Scientist: A lone tryptophan sits on a helix at this site on the bacterial ribonuclease VapC, the target of an 86-residue minibinder.

Target: MVVAAFASWHEKYDAARRTLDGALRLIEHCALETYSVLTRLPPPHRAPADVVRDFLAARFPRPFLRLSAAAYQRFLMDLVDHGIAGGASYDALVAATAASHGAELVTCDRRAAPVYEGYGIRIHLL

Starting binder: DDNDPDVKFVKYMELDGVTVRFTINKKDKLRMVFFDSKTGKKLSDKETRAHFLENLMIIMAMLNDIEDETGVELEFYRFLFDVAKN

The two are predicted to dock like this:
């Protein structure tokens, strides 16, 4: 029944919204990824660059989470030990950044979850 | 837009007085159209973009469910929008 299926999705999204209503911090790499994607989506969802800039600043007013210069070099050296290469290295950067701050990661990315778990961080999958 | 005769999947989601209609056509193209839930009137492009941005992670979660339901890979909308919770 369409009504029942809609109600089930509504309950799921209410829970997701409660998770997202807090003062969350954006991972620095994800800020760049978000800018890149949102400026190249098909219309009408494509956003002008200044709109994306302003959205990110308004939604995530706290400084983005980042690795220090030394931690970034360490992260690159450690990729081999995690068995990570290619495009998965960006997923690893996100995880390493969250780990360096002792943070739980909230994500929709089901495919990256094994990489995230490899860094020993807590994950809230939406 | 709304009247694509090749639509094979339709799903609706309502958030904050806005109804989003997700469609996938036979060429596996996703469309999202946003309506004012009270009037049924299609939102302007500016209003659509504002709602899309405001609800980005929730919409991405819905797209994951749609991939599960249809088997259509919506990779174009998959990206690293991850937030940290302390």
């Amino acid at each position: 029944m369409v009504v029942a299926a809609f109600a089930s999705w509504h309950e799921k999204y209410d829970a997701a919204r409660r998770t997202l209503d807090g003062a969350l911090r954006l991972i620095e790499h994800c800020a760049l990824e978000t800018y890149s994607v949102l400026t190249r989506l098909p219309p009408p969802h494509r956003a002008p660059a200044d709109v994306v800039r302003d959205f990110l600043a308004a939604r995530f007013p706290r400084p983005f989470l980042r690795l220090s210069a030394a931690a970034y070099q360490r992260f690159l050296m450690d990729l081999v030990d995690h068995g990570i290469a290619g495009g998965a290295s960006y997923d690893a950067l996100v995880a390493a950044t969250a780990a360096s701050h002792g943070a739980e990661l909230v994500t929709c990315d089901r495919r990256a979850a094994p990489v995230y778990e490899g860094y020993g961080i807590r994950i809230h999958l939406l | 837009d709304d009247n694509d005769p090749d639509v094979k999947f339709v799903k609706y989601m309502e958030l904050d007085g806005v109804t989003v209609r997700f469609t996938i056509n036979k060429k596996d193209k996703l469309r999202m159209v946003f309506f004012d839930s009270k009037t049924g009137k299609k939102l302007s492009d500016k209003e659509t973009r504002a709602h899309f941005l405001e609800n980005l992670m929730i919409i991405m979660a819905m797209l994951n469910d749609i991939e599960d339901e249809t088997g259509v890979e919506l990779e174009f909308y998959r990206f690293l929008f991850d937030v940290a919770k302390n």

Colleague: Every structure here is computed, and every verdict on binding is a prediction from a modelled interface, not a measurement. Each variant is built on and compared with the best design so far, the reference.

Scientist: Do Arg49Leu, in the binder's helix, and Phe76Glu, in its loop, compromise recognition of the target?

Colleague: No, predicted recognition improves, and this becomes the reference. Leu49 packs against target His45 and Ala47, where arginine met Ala47 and Pro48. Glu76 only grazes target Leu41 and Pro42, which phenylalanine covered. Leucine may suit its largely nonpolar patch, but neither swap is tested alone.

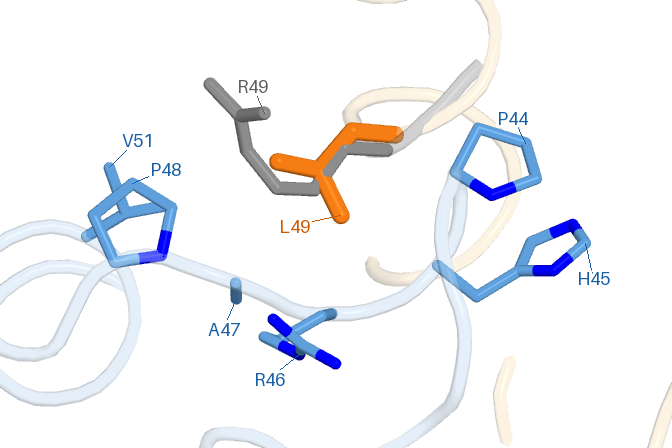
Arg49Leu, old side chain gray and new orange, with target His45, Ala47 and Pro48 in blue. The close-ups each come from a single predicted structure, whose polar contacts are dashed; the description keeps to bonds found in a majority of the models.

Scientist: Tell me whether Met13Phe and Glu14Leu, on the first strand, with Leu80Lys in the loop, improve affinity.

Colleague: Yes, predicted affinity improves, and all three carry forward. Lys80 keeps leucine's contacts with target Glu33 and Tyr90 and adds salt bridges to Asp91 and Asp109, plausibly suiting this acidic pocket. Phe13 gains packing against target His10 and Tyr13, while position 14 stays peripheral.

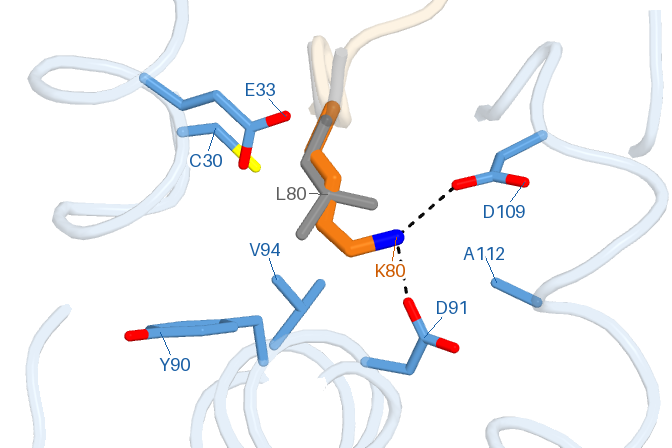
Leu80Lys with target Glu33, Tyr90, Asp91 and Asp109.

Scientist: How would you categorise Asp6Pro, Asp16Asn and Leu56Lys?

Colleague: Strongly affinity-reducing, by prediction. Binder loop positions 6 and 16 make little or no contact either way. In the helix, Lys56 takes leucine's place against target Leu38, so a charge on a greasy surface is the likeliest cause.

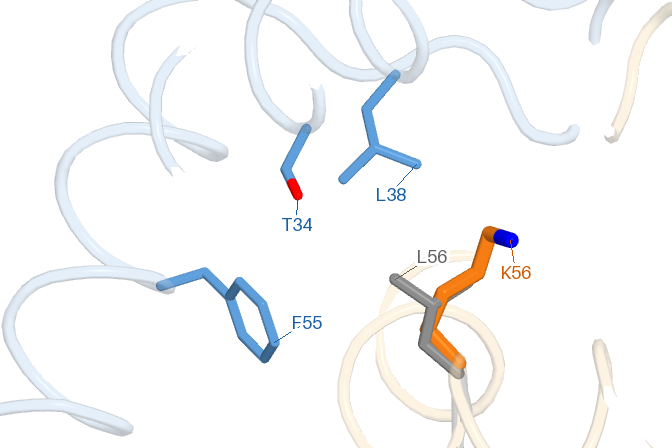
Leu56Lys with target Thr34, Leu38 and Phe55.

Scientist: Do Leu14Glu, Met57Phe and Arg78Pro compromise recognition?

Colleague: Yes, modelled recognition suffers. Helix residue Met57 reaches target Leu20, Val106, Thr107 and Leu126, whereas the stiffer phenylalanine meets Leu20 and Phe60. Loop position 78 shifts from target Arg111 to Val37, and binder Glu75 loses its bridge to that arginine. Glu14 rests on target Phe6. No single swap can be blamed.

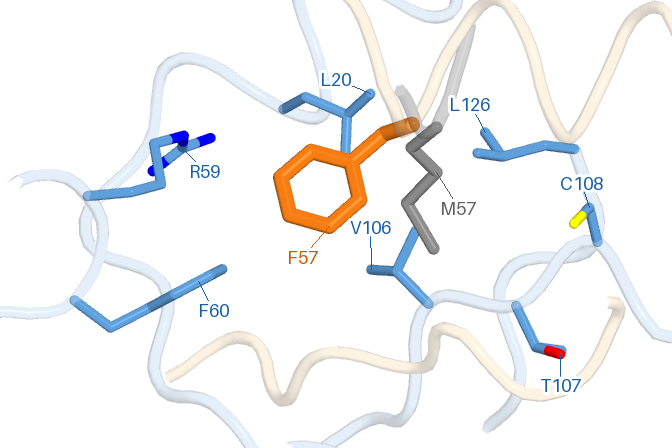
Met57Phe with target Leu20, Phe60, Val106 and Leu126.

Scientist: Do Asp45Gly, Glu75Lys and Asp82Ser improve affinity?

Colleague: No, predicted affinity drops. Gly45 lets go of target Pro44, and Lys75 forfeits the bridge to target Arg111. In the loop, Asp82 hydrogen-bonds to target Thr107 and Tyr116, but serine keeps only the Thr107 bond. Any of these losses could matter.

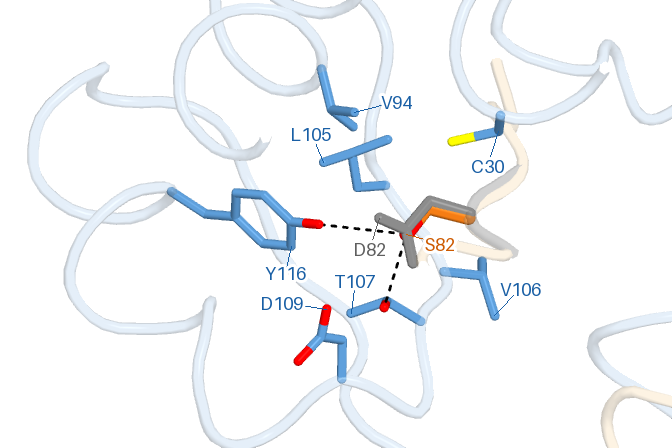
Asp82Ser with target Leu105, Thr107 and Tyr116.

Scientist: Categorise Tyr12Asp, Leu14Glu and Asp82Lys.

Colleague: Sharply affinity-reducing in the model. The two strand positions hardly engage the target. Lys82 bridges to target Asp109 but loses aspartate's hydrogen bonds to Thr107 and the Ile27 backbone. Binder Lys80 loses its own bridge to Asp109, so the lysines may compete.

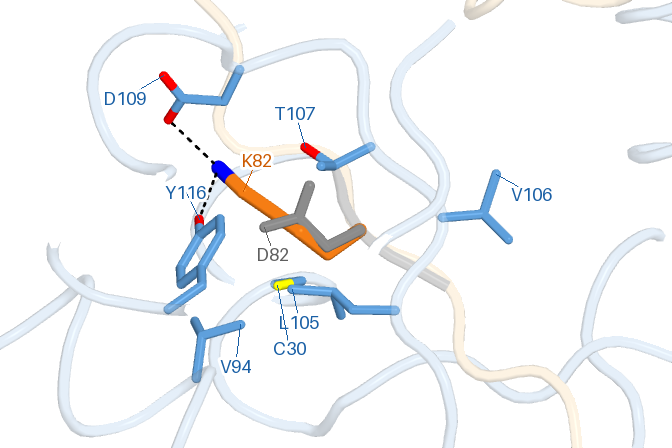
Asp82Lys with target Thr107, Asp109 and Tyr116.

Scientist: Does Leu14Glu alone compromise recognition?

Colleague: No, predicted recognition is essentially unaffected, and the reference keeps leucine. Leucine brushes target Arg17, while glutamate lies against Phe6. The earlier losses involving this swap therefore probably come from its companions.

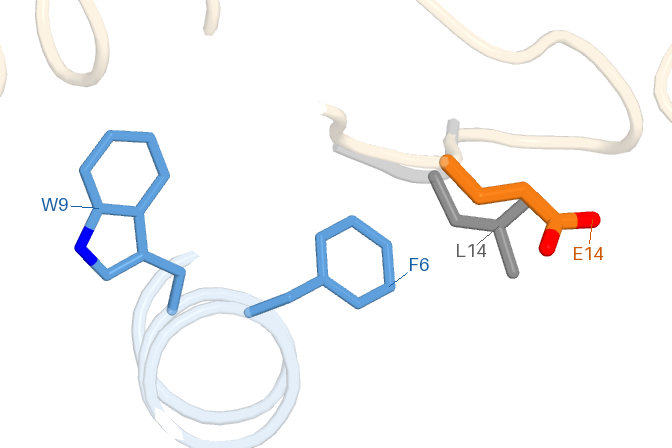
Leu14Glu with target Phe6 and Trp9.

Scientist: Tell me whether Asn64Ser, in the helix, and Val83Ala, on the last strand, improve affinity.

Colleague: No, computed affinity is steady, and the reference stands. Position 64 trades a hydrogen bond to the target's Cys108 backbone for one to Arg110. Ala83 sheds packing against target Leu26 and Phe60 but keeps the backbone bond to Val106, which may matter more than side-chain bulk.

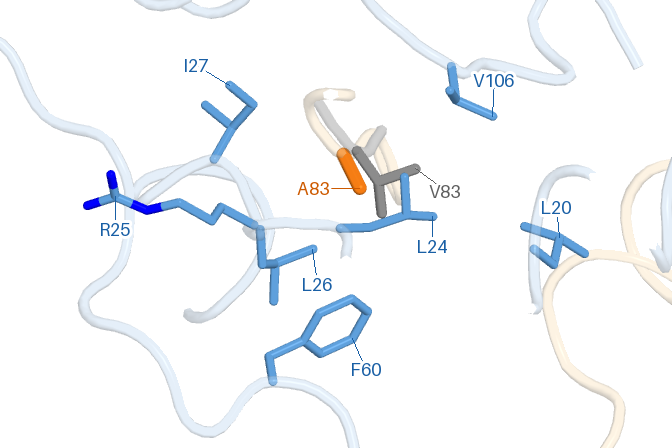
Val83Ala with target Leu24, Leu26, Phe60 and Val106.

Scientist: Which category fits Lys26Val, Arg78Glu and Asp82Ser, all in loops?

Colleague: Affinity-reducing, as predicted for the three together. Position 26 is marginal. Glu78 turns a like-charge encounter with target Arg111 into a salt bridge, but binder Glu75 loses its own. Ser82 again misses target Tyr116 and the Ile27 backbone, making it a suspect without isolating it.

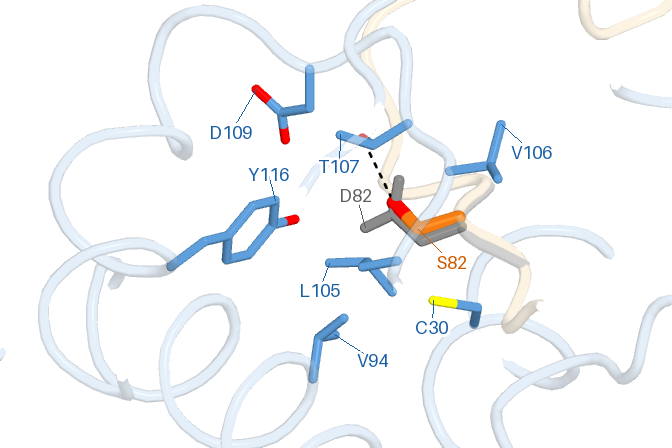
Asp82Ser with target Cys30, Val94, Thr107 and Tyr116.

Scientist: Do Leu53Met, Leu56Lys and Glu73Phe compromise recognition?

Colleague: Yes, predicted recognition is severely compromised. The binder cannot be placed reliably, so its new contacts are unknown. In the reference, both helix leucines lean on target Leu38, and loop Glu73 pairs with target Arg111. Leu56Lys now features in two large losses, suggesting charge is unwelcome there.

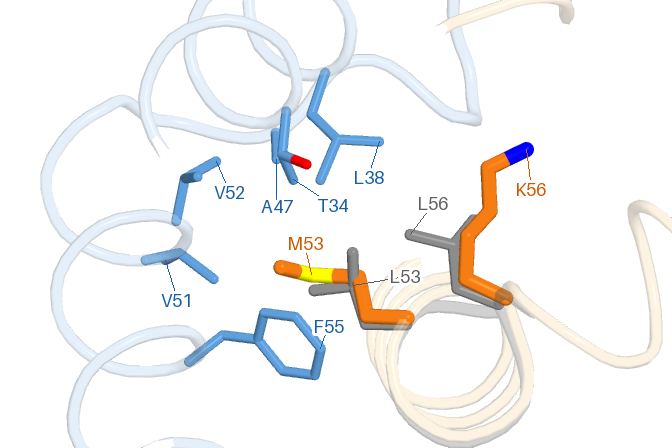
Leu53Met and Leu56Lys with target Leu38 and Phe55.

Scientist: Does Phe34His, on the third strand, improve affinity?

Colleague: Yes, predicted affinity improves, giving a new reference. Phenylalanine only skims target His45, whereas histidine hydrogen-bonds to it. The gain belongs to this swap, probably because its ring nitrogens offer polar chemistry that phenylalanine lacks.

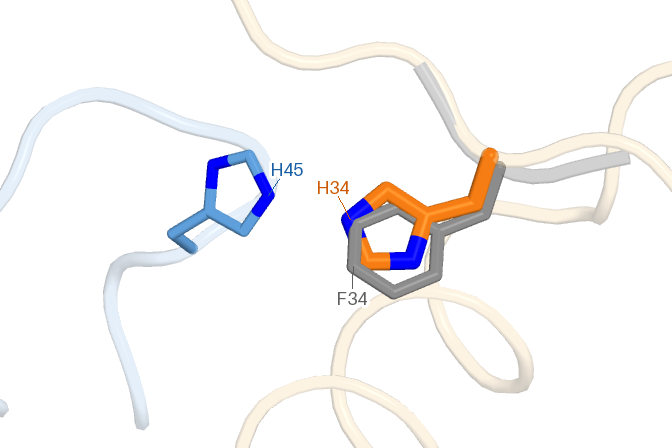
Phe34His with target His45.

Scientist: Categorise Leu14Gly, Leu15Glu and Lys80Trp.

Colleague: Affinity-reducing, by prediction. Gly14 stays peripheral, and Glu15 gains contact with target Tyr13. Trp80 adds packing against target Cys30 and Val94 and hydrogen-bonds to Asp91, but lysine's salt bridges vanish. This pocket may value charge over bulk, though the strand swaps could contribute.

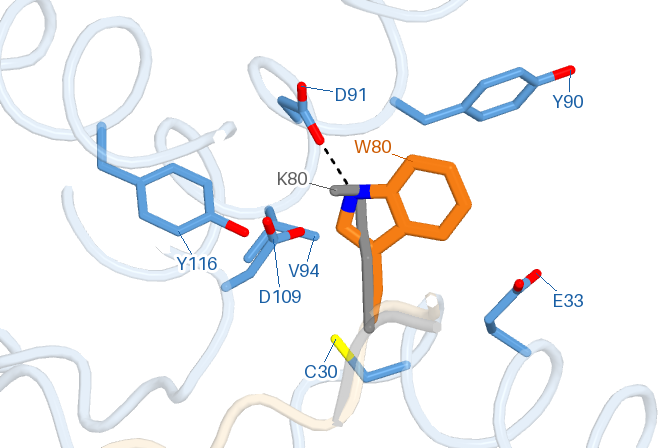
Lys80Trp with target Cys30, Asp91, Val94 and Asp109.

Scientist: Does Phe79Tyr, in the loop, compromise recognition?

Colleague: Yes, modelled recognition is compromised. Both rings sit against target Glu33, Thr34 and Val37, though binder Phe81 loses touch with target Phe55. The hydroxyl may be awkward to bury, but the contacts don't settle it.

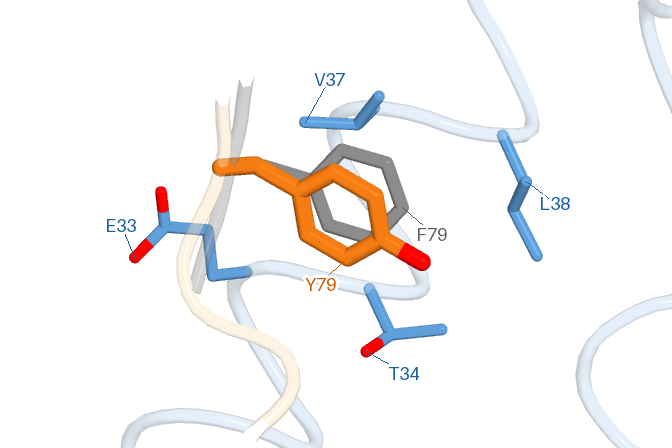
Phe79Tyr with target Glu33, Thr34 and Val37.

Scientist: Tell me whether Phe13Asp improves affinity.

Colleague: No, expected affinity holds steady, and phenylalanine stays. Aspartate keeps contact with target Trp9, that lone tryptophan, and loses Tyr13. An aromatic ring seems dispensable at this strand position.

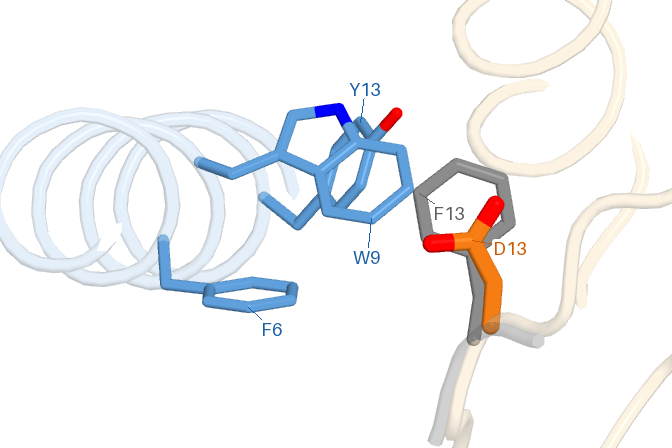
Phe13Asp with target Trp9 and Tyr13.

Scientist: How would you categorise Tyr77Phe, in the loop?

Colleague: Affinity-neutral in the model, so it isn't kept. Either ring rests on target Leu41, suggesting the hydroxyl adds little.

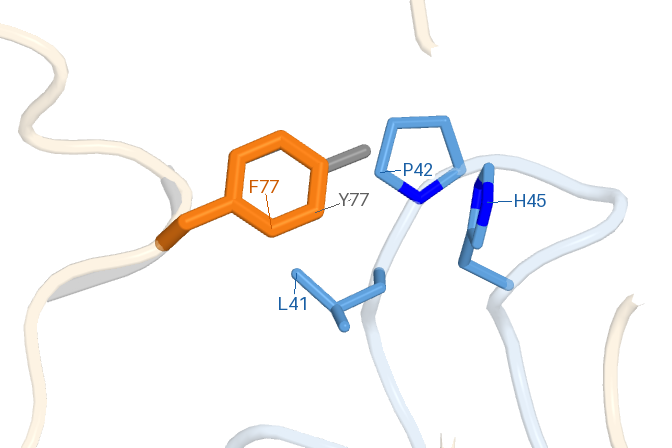
Tyr77Phe with target Leu41, Pro42 and His45.

Scientist: Does Asp65Glu, in the helix, compromise recognition?

Colleague: No, predicted recognition is about the same, and aspartate stays. Asp65 bridges to target Lys12 and Arg110 and hydrogen-bonds to Tyr13. The longer glutamate keeps only the Lys12 bridge but lies against Trp9, which perhaps compensates.

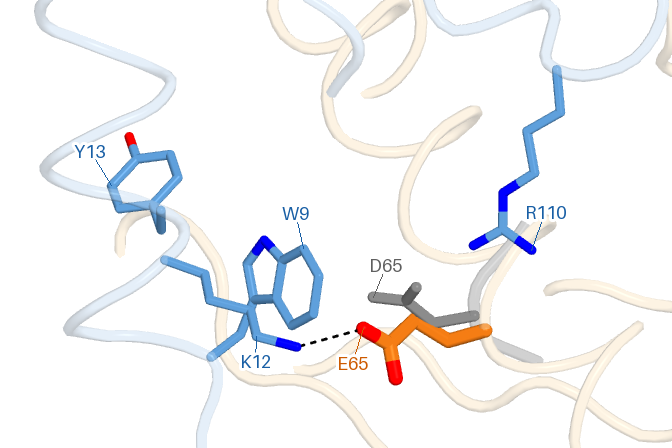
Asp65Glu with target Trp9, Lys12, Tyr13 and Arg110.

Scientist: Which design is best overall?

Colleague: The one carrying Met13Phe, Glu14Leu, Phe34His, Arg49Leu, Phe76Glu and Leu80Lys. It is predicted to bind far better than the start, with a confidently modelled interface.

Final binder: DDNDPDVKFVKYFLLDGVTVRFTINKKDKLRMVHFDSKTGKKLSDKETLAHFLENLMIIMAMLNDIEDETGVELEEYRFKFDVAKN

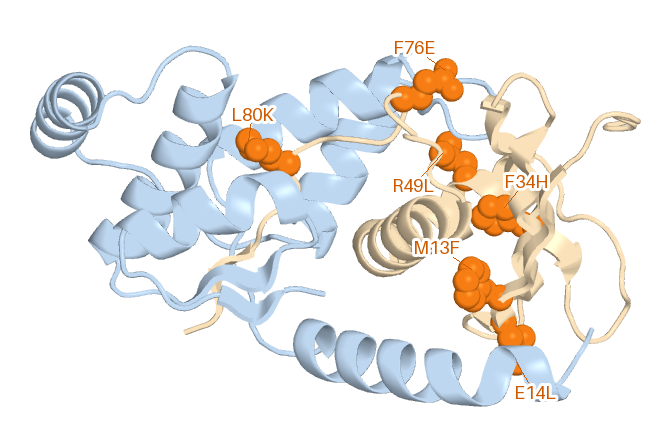
The final complex, target pale blue and binder pale orange, with side chains that differ from the start as orange spheres.

Scientist: What does this target want from a binder?

Colleague: The predictions favor a nonpolar helix face, with binder Leu49, Leu53 and Leu56 along target Ala47, Phe55 and Leu38, and flexible Met57 reaching target Leu20 and Val106. They favor a hydrogen-bonding histidine at binder position 34, facing target His45.

In the binder's loop, they favor phenylalanine at 79, lysine at 80 for target Asp91 and Asp109, and aspartate at 82 for target Thr107 and Tyr116. Acidic binder side chains meet target Lys12, Arg110 and Arg111, and the last strand pairs with the target's backbone.

Binder positions 13, 14, 65 and 77 tolerate the single swaps tried. The predictions discourage lysine at 56, tyrosine at 79, tryptophan at 80, and serine or lysine at 82. Among these preferences, only those at 34 and 79 rest on single swaps; the rest are inferred from combined variants and modelled contacts.